Redesigning a nanobody against a winged helix-turn-helix transcriptional regulator

Target, a winged helix-turn-helix transcriptional regulator: MSKKIEISLDEINEYSRALHCPTRWRIIRLLADGNKPTKEIRNHLGEGCHSTGKQNLYYHLSELSSAGIIEMANYREEGGGAPEKVWELAVEQITVDLLKGELKDDCDN

Starting nanobody, numbered sequentially like the target: EVQLVESGGGLVQAGESLRLSCAASGSIPNITATGWYRQPPGKQREGVAAIRLGNILEYAESVKGRFAISKANAKNTVYLQMNSLRPEDTAVYYCKVNVPLDFYWGQGTQVTVSS

Predicted starting complex, target first:
Amino acid sequence: MSKKIEISLDEINEYSRALHCPTRWRIIRLLADGNKPTKEIRNHLGEGCHSTGKQNLYYHLSELSSAGIIEMANYREEGGGAPEKVWELAVEQITVDLLKGELKDDCDN
Amino acid sequence: EVQLVESGGGLVQAGESLRLSCAASGSIPNITATGWYRQPPGKQREGVAAIRLGNILEYAESVKGRFAISKANAKNTVYLQMNSLRPEDTAVYYCKVNVPLDFYWGQGTQVTVSS
């Protein structure tokens, strides 16, 4: 599949929340090179000013996956340990069509 | 645990149509994508069609114009309408549901298209 999506203005808030954080931009770029397990993503981020703790990394992965930008591809077995999640980039390009979609009336207070 | 169950596969002749269904055994919260994948004989599993957030539809180039994905939210069911079937569409078809941080796969349904 092309990994290119077109969205309307009423869909933009979820993507802006996911994409406003530079650490998540680095995660996206890492996954553009191929699927990676969580440990490998953490190791790459730990190589500089973008290092993050284990809890913080899962927050970033949750924000990206909640927006559908990344997806879980599979589990990888580690010798003697619990299976490790492997991540895939699901979206490479987002195009916003400013004229597509319905205008909503949100004055119902 | 929620199970995904595909149905509607079978043996058909080239040019005919099939409609696949994928039903979830329970509610799945926070779905971020629902899609169909297929594994042709001797090949890796490949994406066929998906419904992303905002009801954005995506298709593999090989099926554009012939296949249509849709969903019935009230029935927790996603469909794949497959028209103008070709022998190269022969595969086991799987549905997948993505949620944040995880996924669900169905067990698959065989589609065989004879010439």
């Amino acid at each position: 599949m092309s990994k290119k999506i077109e969205i309307s203005l009423d869909e933009i808030n979820e993507y802006s929340r996911a994409l406003h954080c530079p650490t998540r931009w680095r995660i996206i770029r890492l996954l553009a090179d191929g699927n990676k397990p969580t440990k490998e993503i953490r190791n790459h981020l730990g190589e500089g000013c973008h290092s993050t703790g284990k809890q913080n990394l899962y927050y970033h992965l949750s924000e990206l996956s909640s927006a559908g930008i990344i997806e879980m591809a599979n589990y990888r077995e580690e010798g003697g340990g619990a299976p490790e999640k492997v991540w895939e980039l699901a979206v490479e390009q987002i195009t916003v069509d400013l004229l597509k979609g319905e205008l909503k009336d949100d004055c119902d207070n | 645990e929620v199970q995904l169950v595909e149905s509607g596969g079978g043996l058909v002749q080239a040019g005919e149509s099939l409609r696949l269904s994928c039903a979830a055994s329970g509610s799945i919260p926070n779905i971020t994508a629902t899609g169909w994948y297929r594994q042709p004989p001797g090949k890796q599993r490949e994406g066929v069609a998906a419904i992303r957030l905002g009801n954005i539809l995506e298709y593999a180039e090989s099926v554009k114009g012939r296949f249509a994905i849709s969903k019935a939210n009230a029935k927790n069911t996603v469909y794949l309408q497959m028209n103008s079937l070709r022998p190269e569409d022969t595969a086991v078809y799987y549905c997948k549901v993505n949620v944040p941080l995880d996924f669900y796969w169905g067990q698959g349904t065989q589609v065989t298209v004879s010439s």

All structures and effects described here were predicted by computation and judged at the interface, not measured.

1. The T32D design was set against the starting nanobody, and its predicted binding was far inferior. In CDR1, T32 had rested against target S66, whereas the aspartate variant could not be placed reliably on the target. A negative charge may be unwelcome beside this helix, but no trustworthy contacts were available to confirm that.

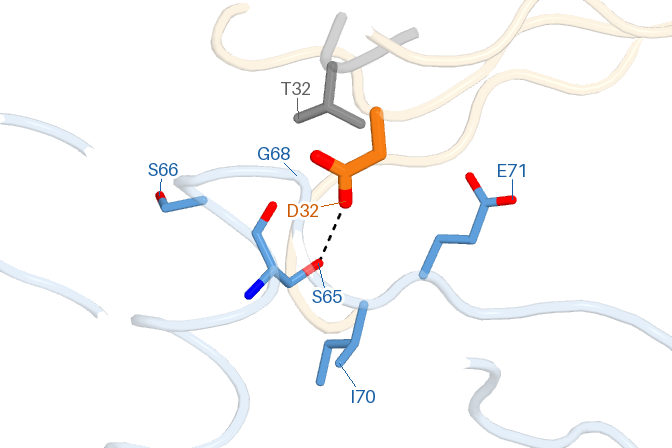
T32D near target S65, S66 and E71, with the old side chain gray, the new one orange and target residues blue. Only one of the repeated predictions is pictured each time, with dashes for its possible hydrogen bonds; the discussion ignores those that don't recur across predictions.

2. The computed verdict was that K96R weakened binding. Both lysine and arginine at this CDR3 position hydrogen-bonded to the backbone of target M72. Elsewhere, binder N98 gained a bond to target E71, but binder A50 and E58 lost their packing with target M1. The bulkier arginine may have shifted how the nanobody sat.

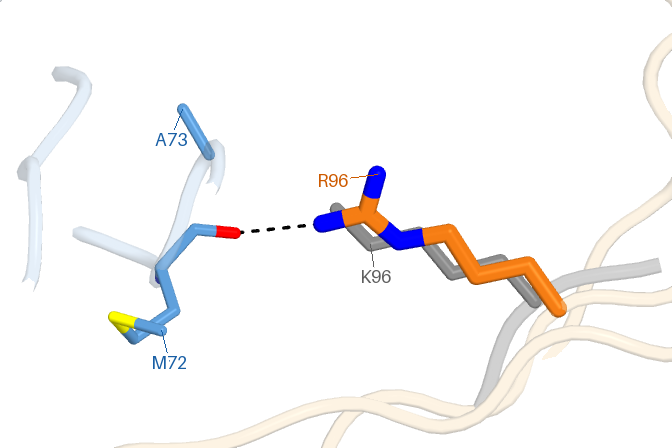
K96R with target M72 and A73.

3. With the running best as the baseline, P29T/I31P/V99T lowered predicted affinity. CDR1 positions 29 and 31 made no lasting target contact before or after, and T99 in CDR3 only grazed target S65. New polar contacts formed along CDR3, but binder T32, A50 and R52 lost contacts. Moving a proline may have reshaped CDR1, though no swap was tested alone.

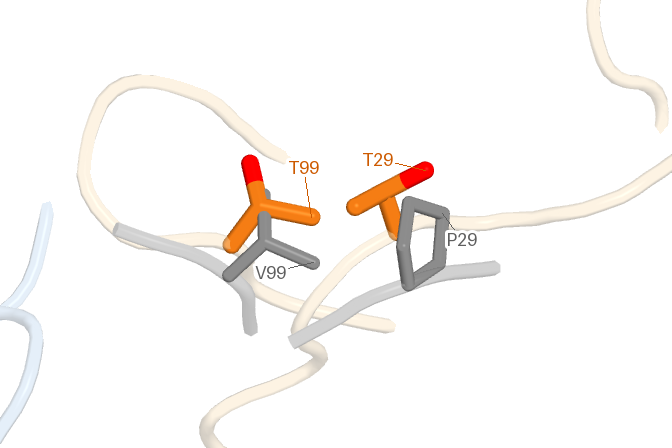
V99T and P29T, with no target residue close enough to be drawn.

4. E58V outperformed the running best in the predictions and was carried forward. The CDR2 glutamate had touched target M1 and hydrogen-bonded to target S2 and K3. Valine kept only the M1 contact, which binder Y37 now joined, while binder R52 traded its salt bridge with target E71 for a bond to the S2 backbone. An uncharged neighbor may suit the greasy methionine better.

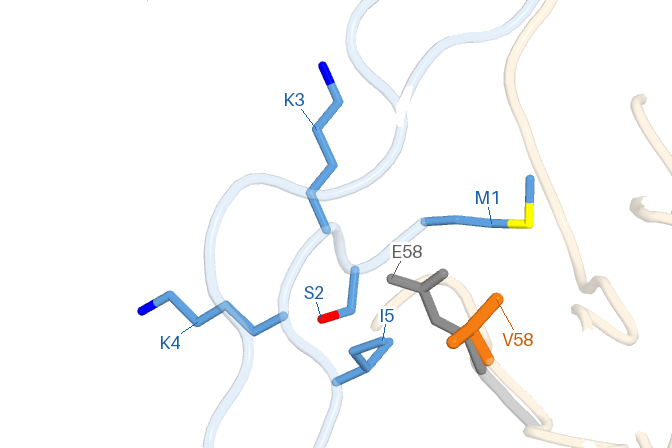
E58V with target residues M1 through I5.

5. As for A33R/V58G/P100N, this design was modelled to bind far more loosely. R33 in CDR1 gained a salt bridge to target E71, and N100 in CDR3 replaced proline's packing against target S66 with hydrogen bonds to S62, S65 and S66. However, G58 scarcely reached target M1, and binder Y37 lost it too. Lost packing and a floppier CDR3 may have outweighed the new bonds.

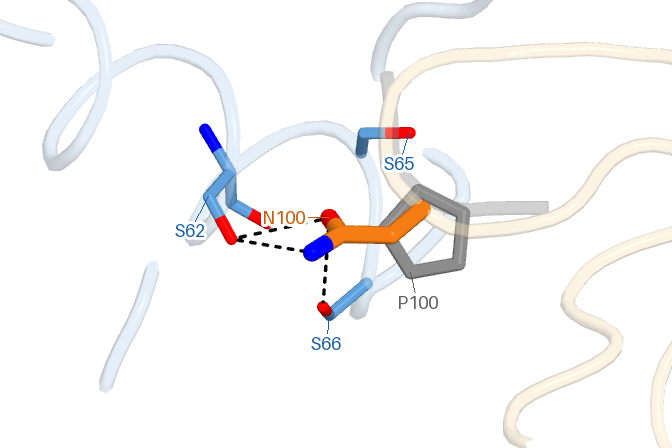
P100N with target S62, S65 and S66.

6. Set against the running best, R52K/Y59V/L101I showed inferior predicted binding. In CDR2, K52 paired with target E71 but gave up arginine's bonds to the backbones of target S2 and A90, while position 59 stayed peripheral. In CDR3, I101 kept most of leucine's contacts but missed target L61. The cost could not be assigned to one swap.

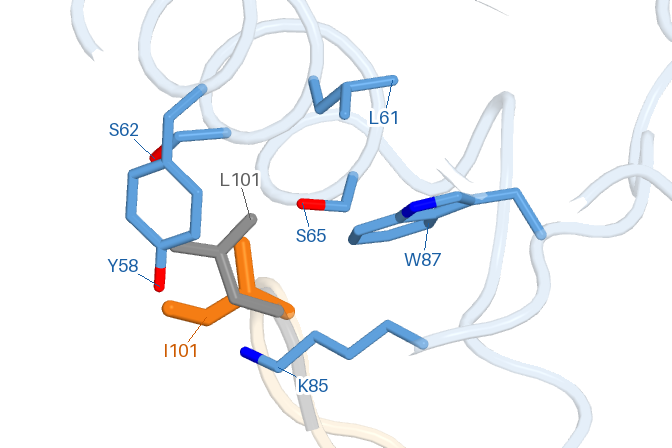
L101I with target L61, S62, S65, K85 and W87.

7. The expectation from modelling was that F103W greatly weakened binding. In CDR3, tryptophan kept phenylalanine's contacts with target M72, N74 and Y75 and added A73. Meanwhile, binder K96 lost its bond to the M72 backbone and binder N98 its packing against target E71. The larger ring probably crowded its neighbors away from this strand.

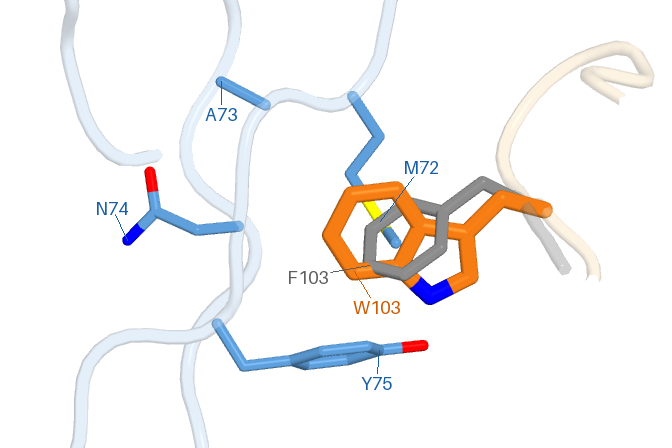
F103W with target M72, A73, N74 and Y75.

8. Relative to the running best, I56R/V58N/Y59F raised predicted affinity, and these CDR2 swaps were all carried forward. R56 kept isoleucine's contact with target I5 and added a bond to the E6 backbone and a salt bridge to E11. N58 still touched target M1, F59 remained marginal, and binder R52 regained target E71. Arginine's long, charged side chain plausibly suited this mixed nonpolar and acidic patch, although the gain belonged to the whole set.

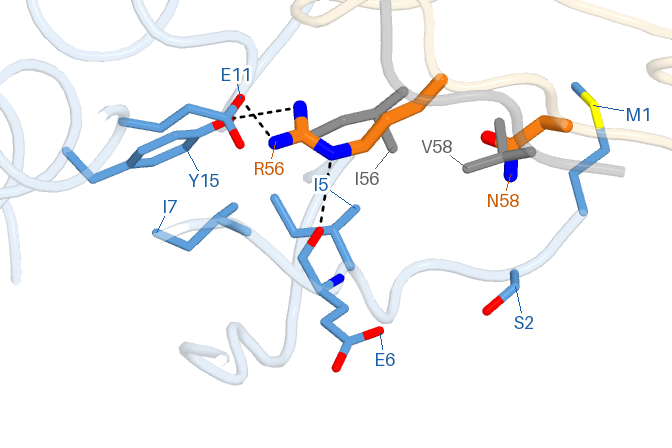
I56R and V58N with target M1, S2, I5, E6 and E11.

9. R52N/R56Y/D102N underperformed the running best by a large computed margin. N52 lost the salt bridge to target E71, and Y56 kept target I5 but lost E6 and E11. In CDR3, N102 no longer bonded to target Y75, and neighboring L101 lost its backbone bonds. Stripping both CDR2 arginines from an acidic surface was a likely, though not isolated, cause.

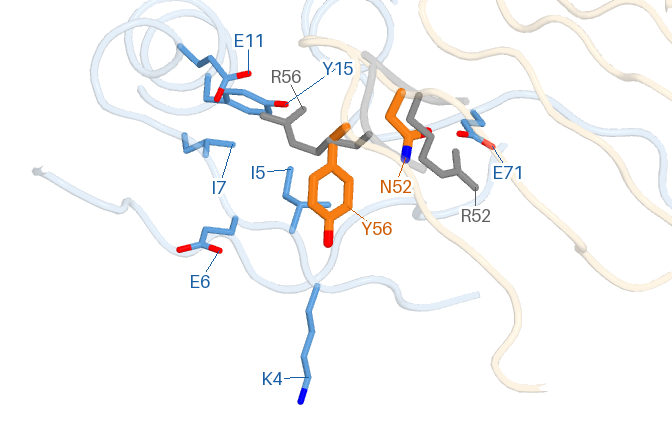
R56Y and R52N with target I5, E6, E11 and E71.

10. With T32N, the nanobody was predicted to bind more loosely. Asparagine exchanged threonine's packing against target S66 for a bond to the backbone of target S65, while binder L101 lost its own bond to S65. Since aspartate had also fared poorly, this site seemed to prefer compact, branched threonine to these more polar side chains.

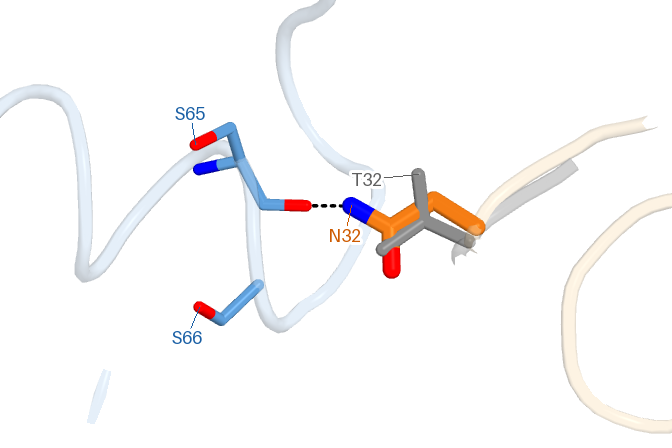
T32N with target S65 and S66.

11. The R56Q design was compared with the running best, and its modelled binding was inferior. Glutamine preserved the contact with target I5 and the bond to the E6 backbone, but could not form the salt bridge to E11. Other hydrogen bonds came and went, yet this single swap suggested that arginine's charge mattered.

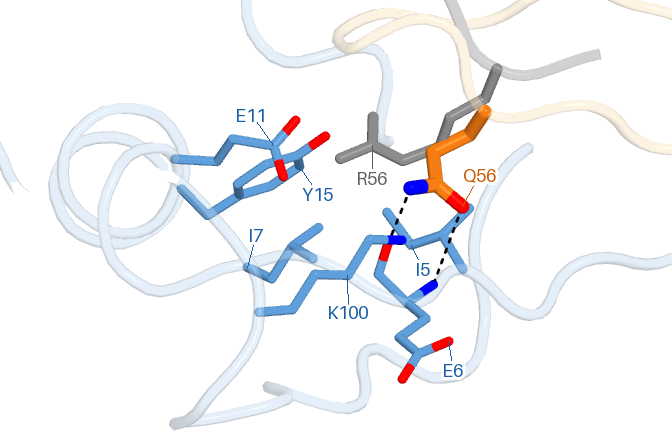
R56Q with target I5, E6, E11 and Y15.

12. The forecast was that G54N/N58V/L101I weakened binding. In CDR2, glycine had only brushed target E11, whereas N54 hydrogen-bonded to E11 and E14. V58 kept target M1, and I101 again missed target L61. Replacing glycine may have strained the loop, but the contacts did not single out a cause.

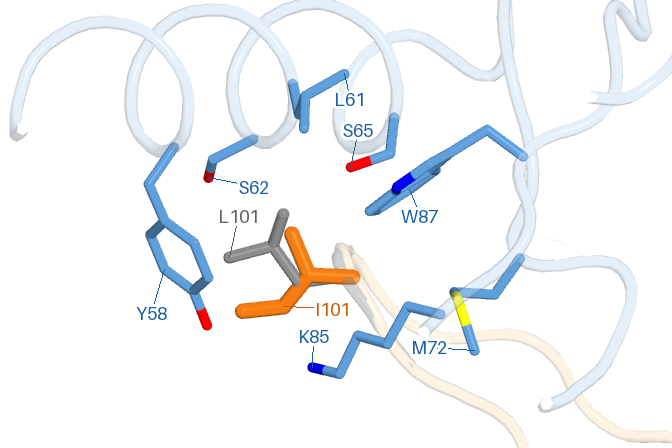
L101I with target Y58, L61, S62 and W87.

13. Taking the running best as the baseline, F103V raised predicted affinity and was carried forward. Valine touched only target M72, giving up N74 and Y75. Around it, binder K96 and N98 switched partners, now forming a salt bridge to target E71 and a bond to the M72 backbone, respectively. Framework W105 also bonded to the backbone of target A73. The smaller side chain apparently let its neighbors settle against the strand, consistent with tryptophan's poor showing.

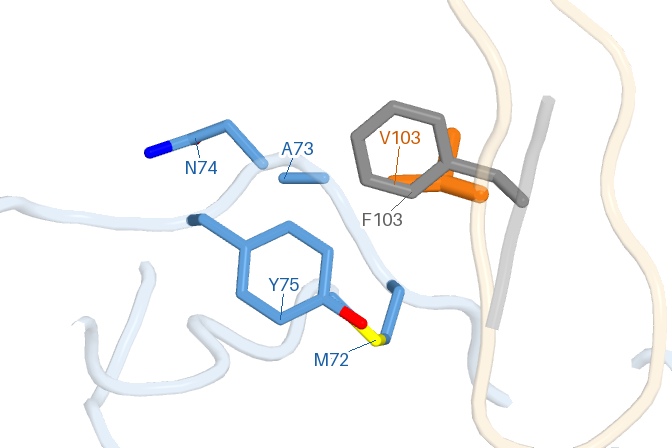
F103V with target M72, A73, N74 and Y75.

14. V103P fell far short of the running best in the calculations. Proline still touched target M72, and binder D102 gained a salt bridge to target K85, but the K96, N98 and W105 interactions that had come with valine vanished. Small size was evidently not enough: proline's rigid ring and missing backbone NH probably distorted CDR3.

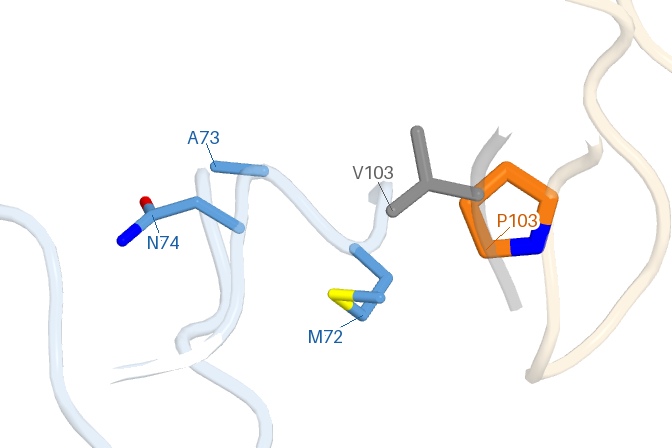
V103P with target M72, A73 and N74.

15. As for A33V, it was expected to bind about as tightly as the running best, and was not kept. Both side chains merely skimmed target E71. Binder T32 and N98 lost some packing, and a backbone bond to target S65 passed from binder L101 to P100, with little net effect.

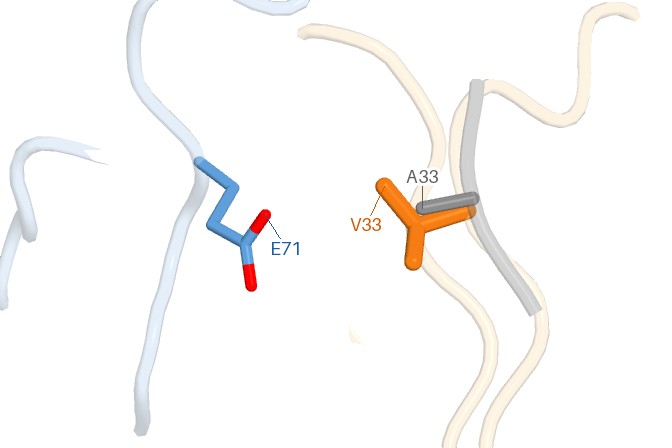
A33V with target E71.

16. When N58F/N98I/D102Y was set against the running best, its predicted binding was far inferior. Each swap replaced a hydrogen bond with packing alone: at target S2 for F58 and at target Y75 for Y102, while I98 lost the M72 backbone and merely lay against E71. Binder R56, K96 and W105 also lost polar contacts. Together, greasier side chains seemed a poor match for these polar partners.

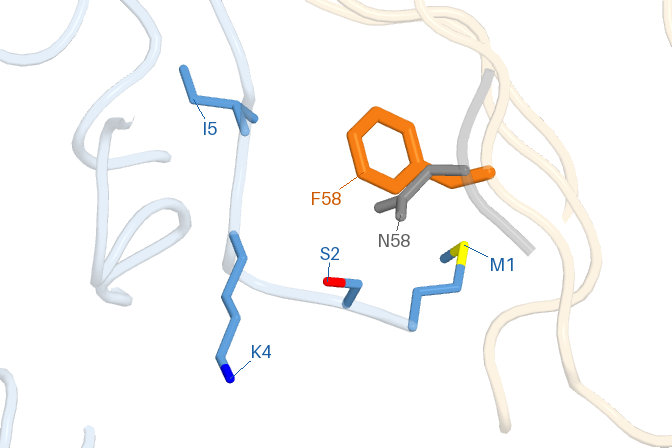
N58F with target M1, S2, K4 and I5.

17. The prediction was that L101N left binding about unchanged, so leucine stayed. Asparagine lost target Y58 and L61 but still touched S62 and W87, added a hydrogen bond to S62, and kept the backbone bonds to S65 and K85. The new bond may have offset the lost packing. This also cautioned against blaming the isoleucine designs' results on losing L61.

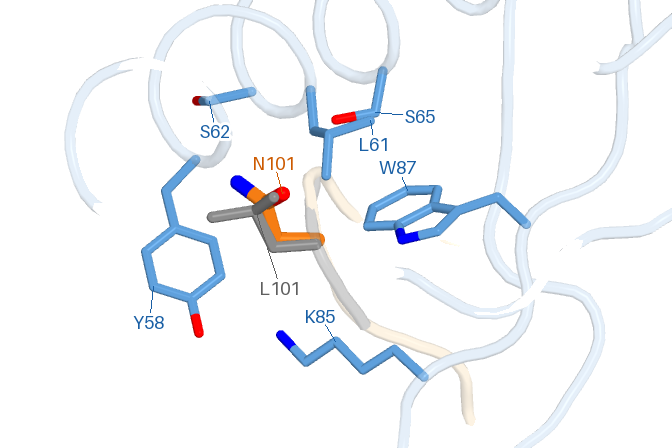
L101N with target Y58, L61, S62, S65, K85 and W87.

18. From the baseline of the running best, T32D/N98D/L101W sharply lowered predicted affinity. No dependable bound arrangement emerged, so the new contacts were unknown. T32D had done the same alone and may have sufficed. D98 could also have been repelled by target E71, and W101 could have overfilled leucine's site.

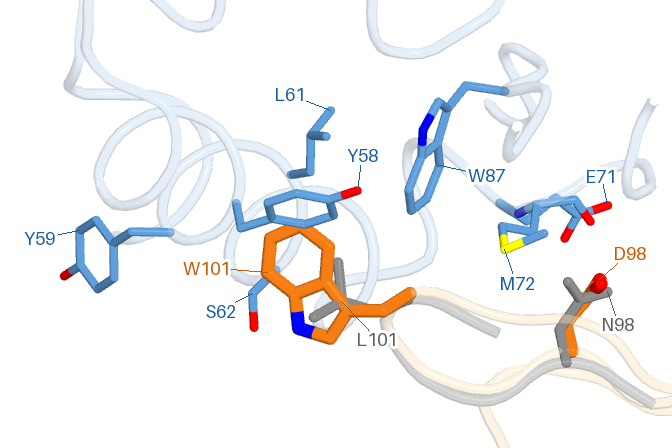
L101W and N98D laid onto the earlier design's pose, with target Y58, L61, E71, M72 and W87.

19. A50E roughly matched the running best in computed binding and was not kept. In CDR2, glutamate retained alanine's contact with target M1 but brought a like charge near target E71. Binder N58 gained packing against target S2, which may have balanced any repulsion.

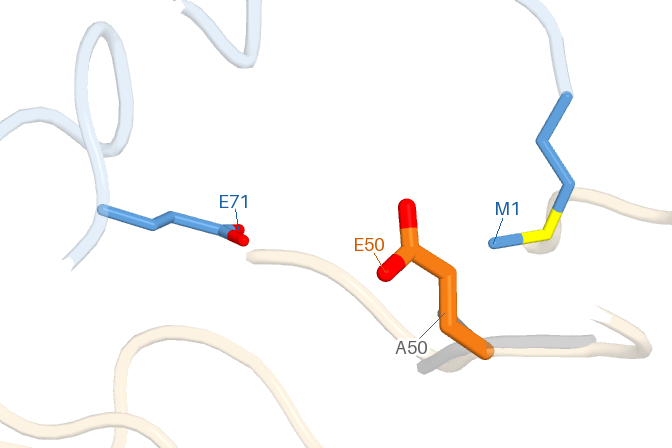
A50E with target M1 and E71.

The best design overall came from design 13 and carried I56R/E58N/Y59F/F103V. It was predicted to bind far better than the starting nanobody, with a confidently modelled interface.

Final nanobody: EVQLVESGGGLVQAGESLRLSCAASGSIPNITATGWYRQPPGKQREGVAAIRLGNRLNFAESVKGRFAISKANAKNTVYLQMNSLRPEDTAVYYCKVNVPLDVYWGQGTQVTVSS

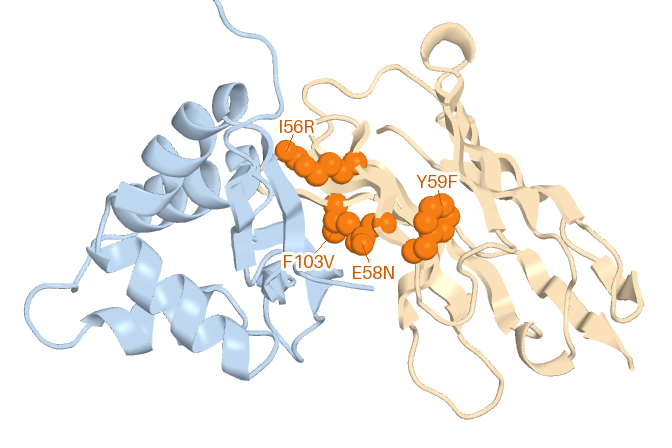
The whole final complex, with the target pale blue, the binder pale orange and side chains that differ from the start as orange spheres.

The predictions favored a binder that met the target's acidic residues with positive charge: R56 for target E11, and R52 and K96 for target E71. Beside target M1, they preferred a modest, uncharged side chain at binder position 58, valine or asparagine. Along the target strand from E71 to Y75, they favored a small valine at binder position 103, apparently leaving room for hydrogen bonds from binder N98 and W105, with D102 reaching Y75. The target helix around S62 to S66 was met by binder T32, P100 and L101, where asparagine served about as well as leucine.

The predictions argued against aspartate or asparagine at binder position 32, arginine at 96, tryptophan or proline at 103, and removing the charge at 56. Added hydrogen bonds or bulk often accompanied weaker predicted binding, so the favored swaps were best understood through their effects on neighboring contacts as well as their own.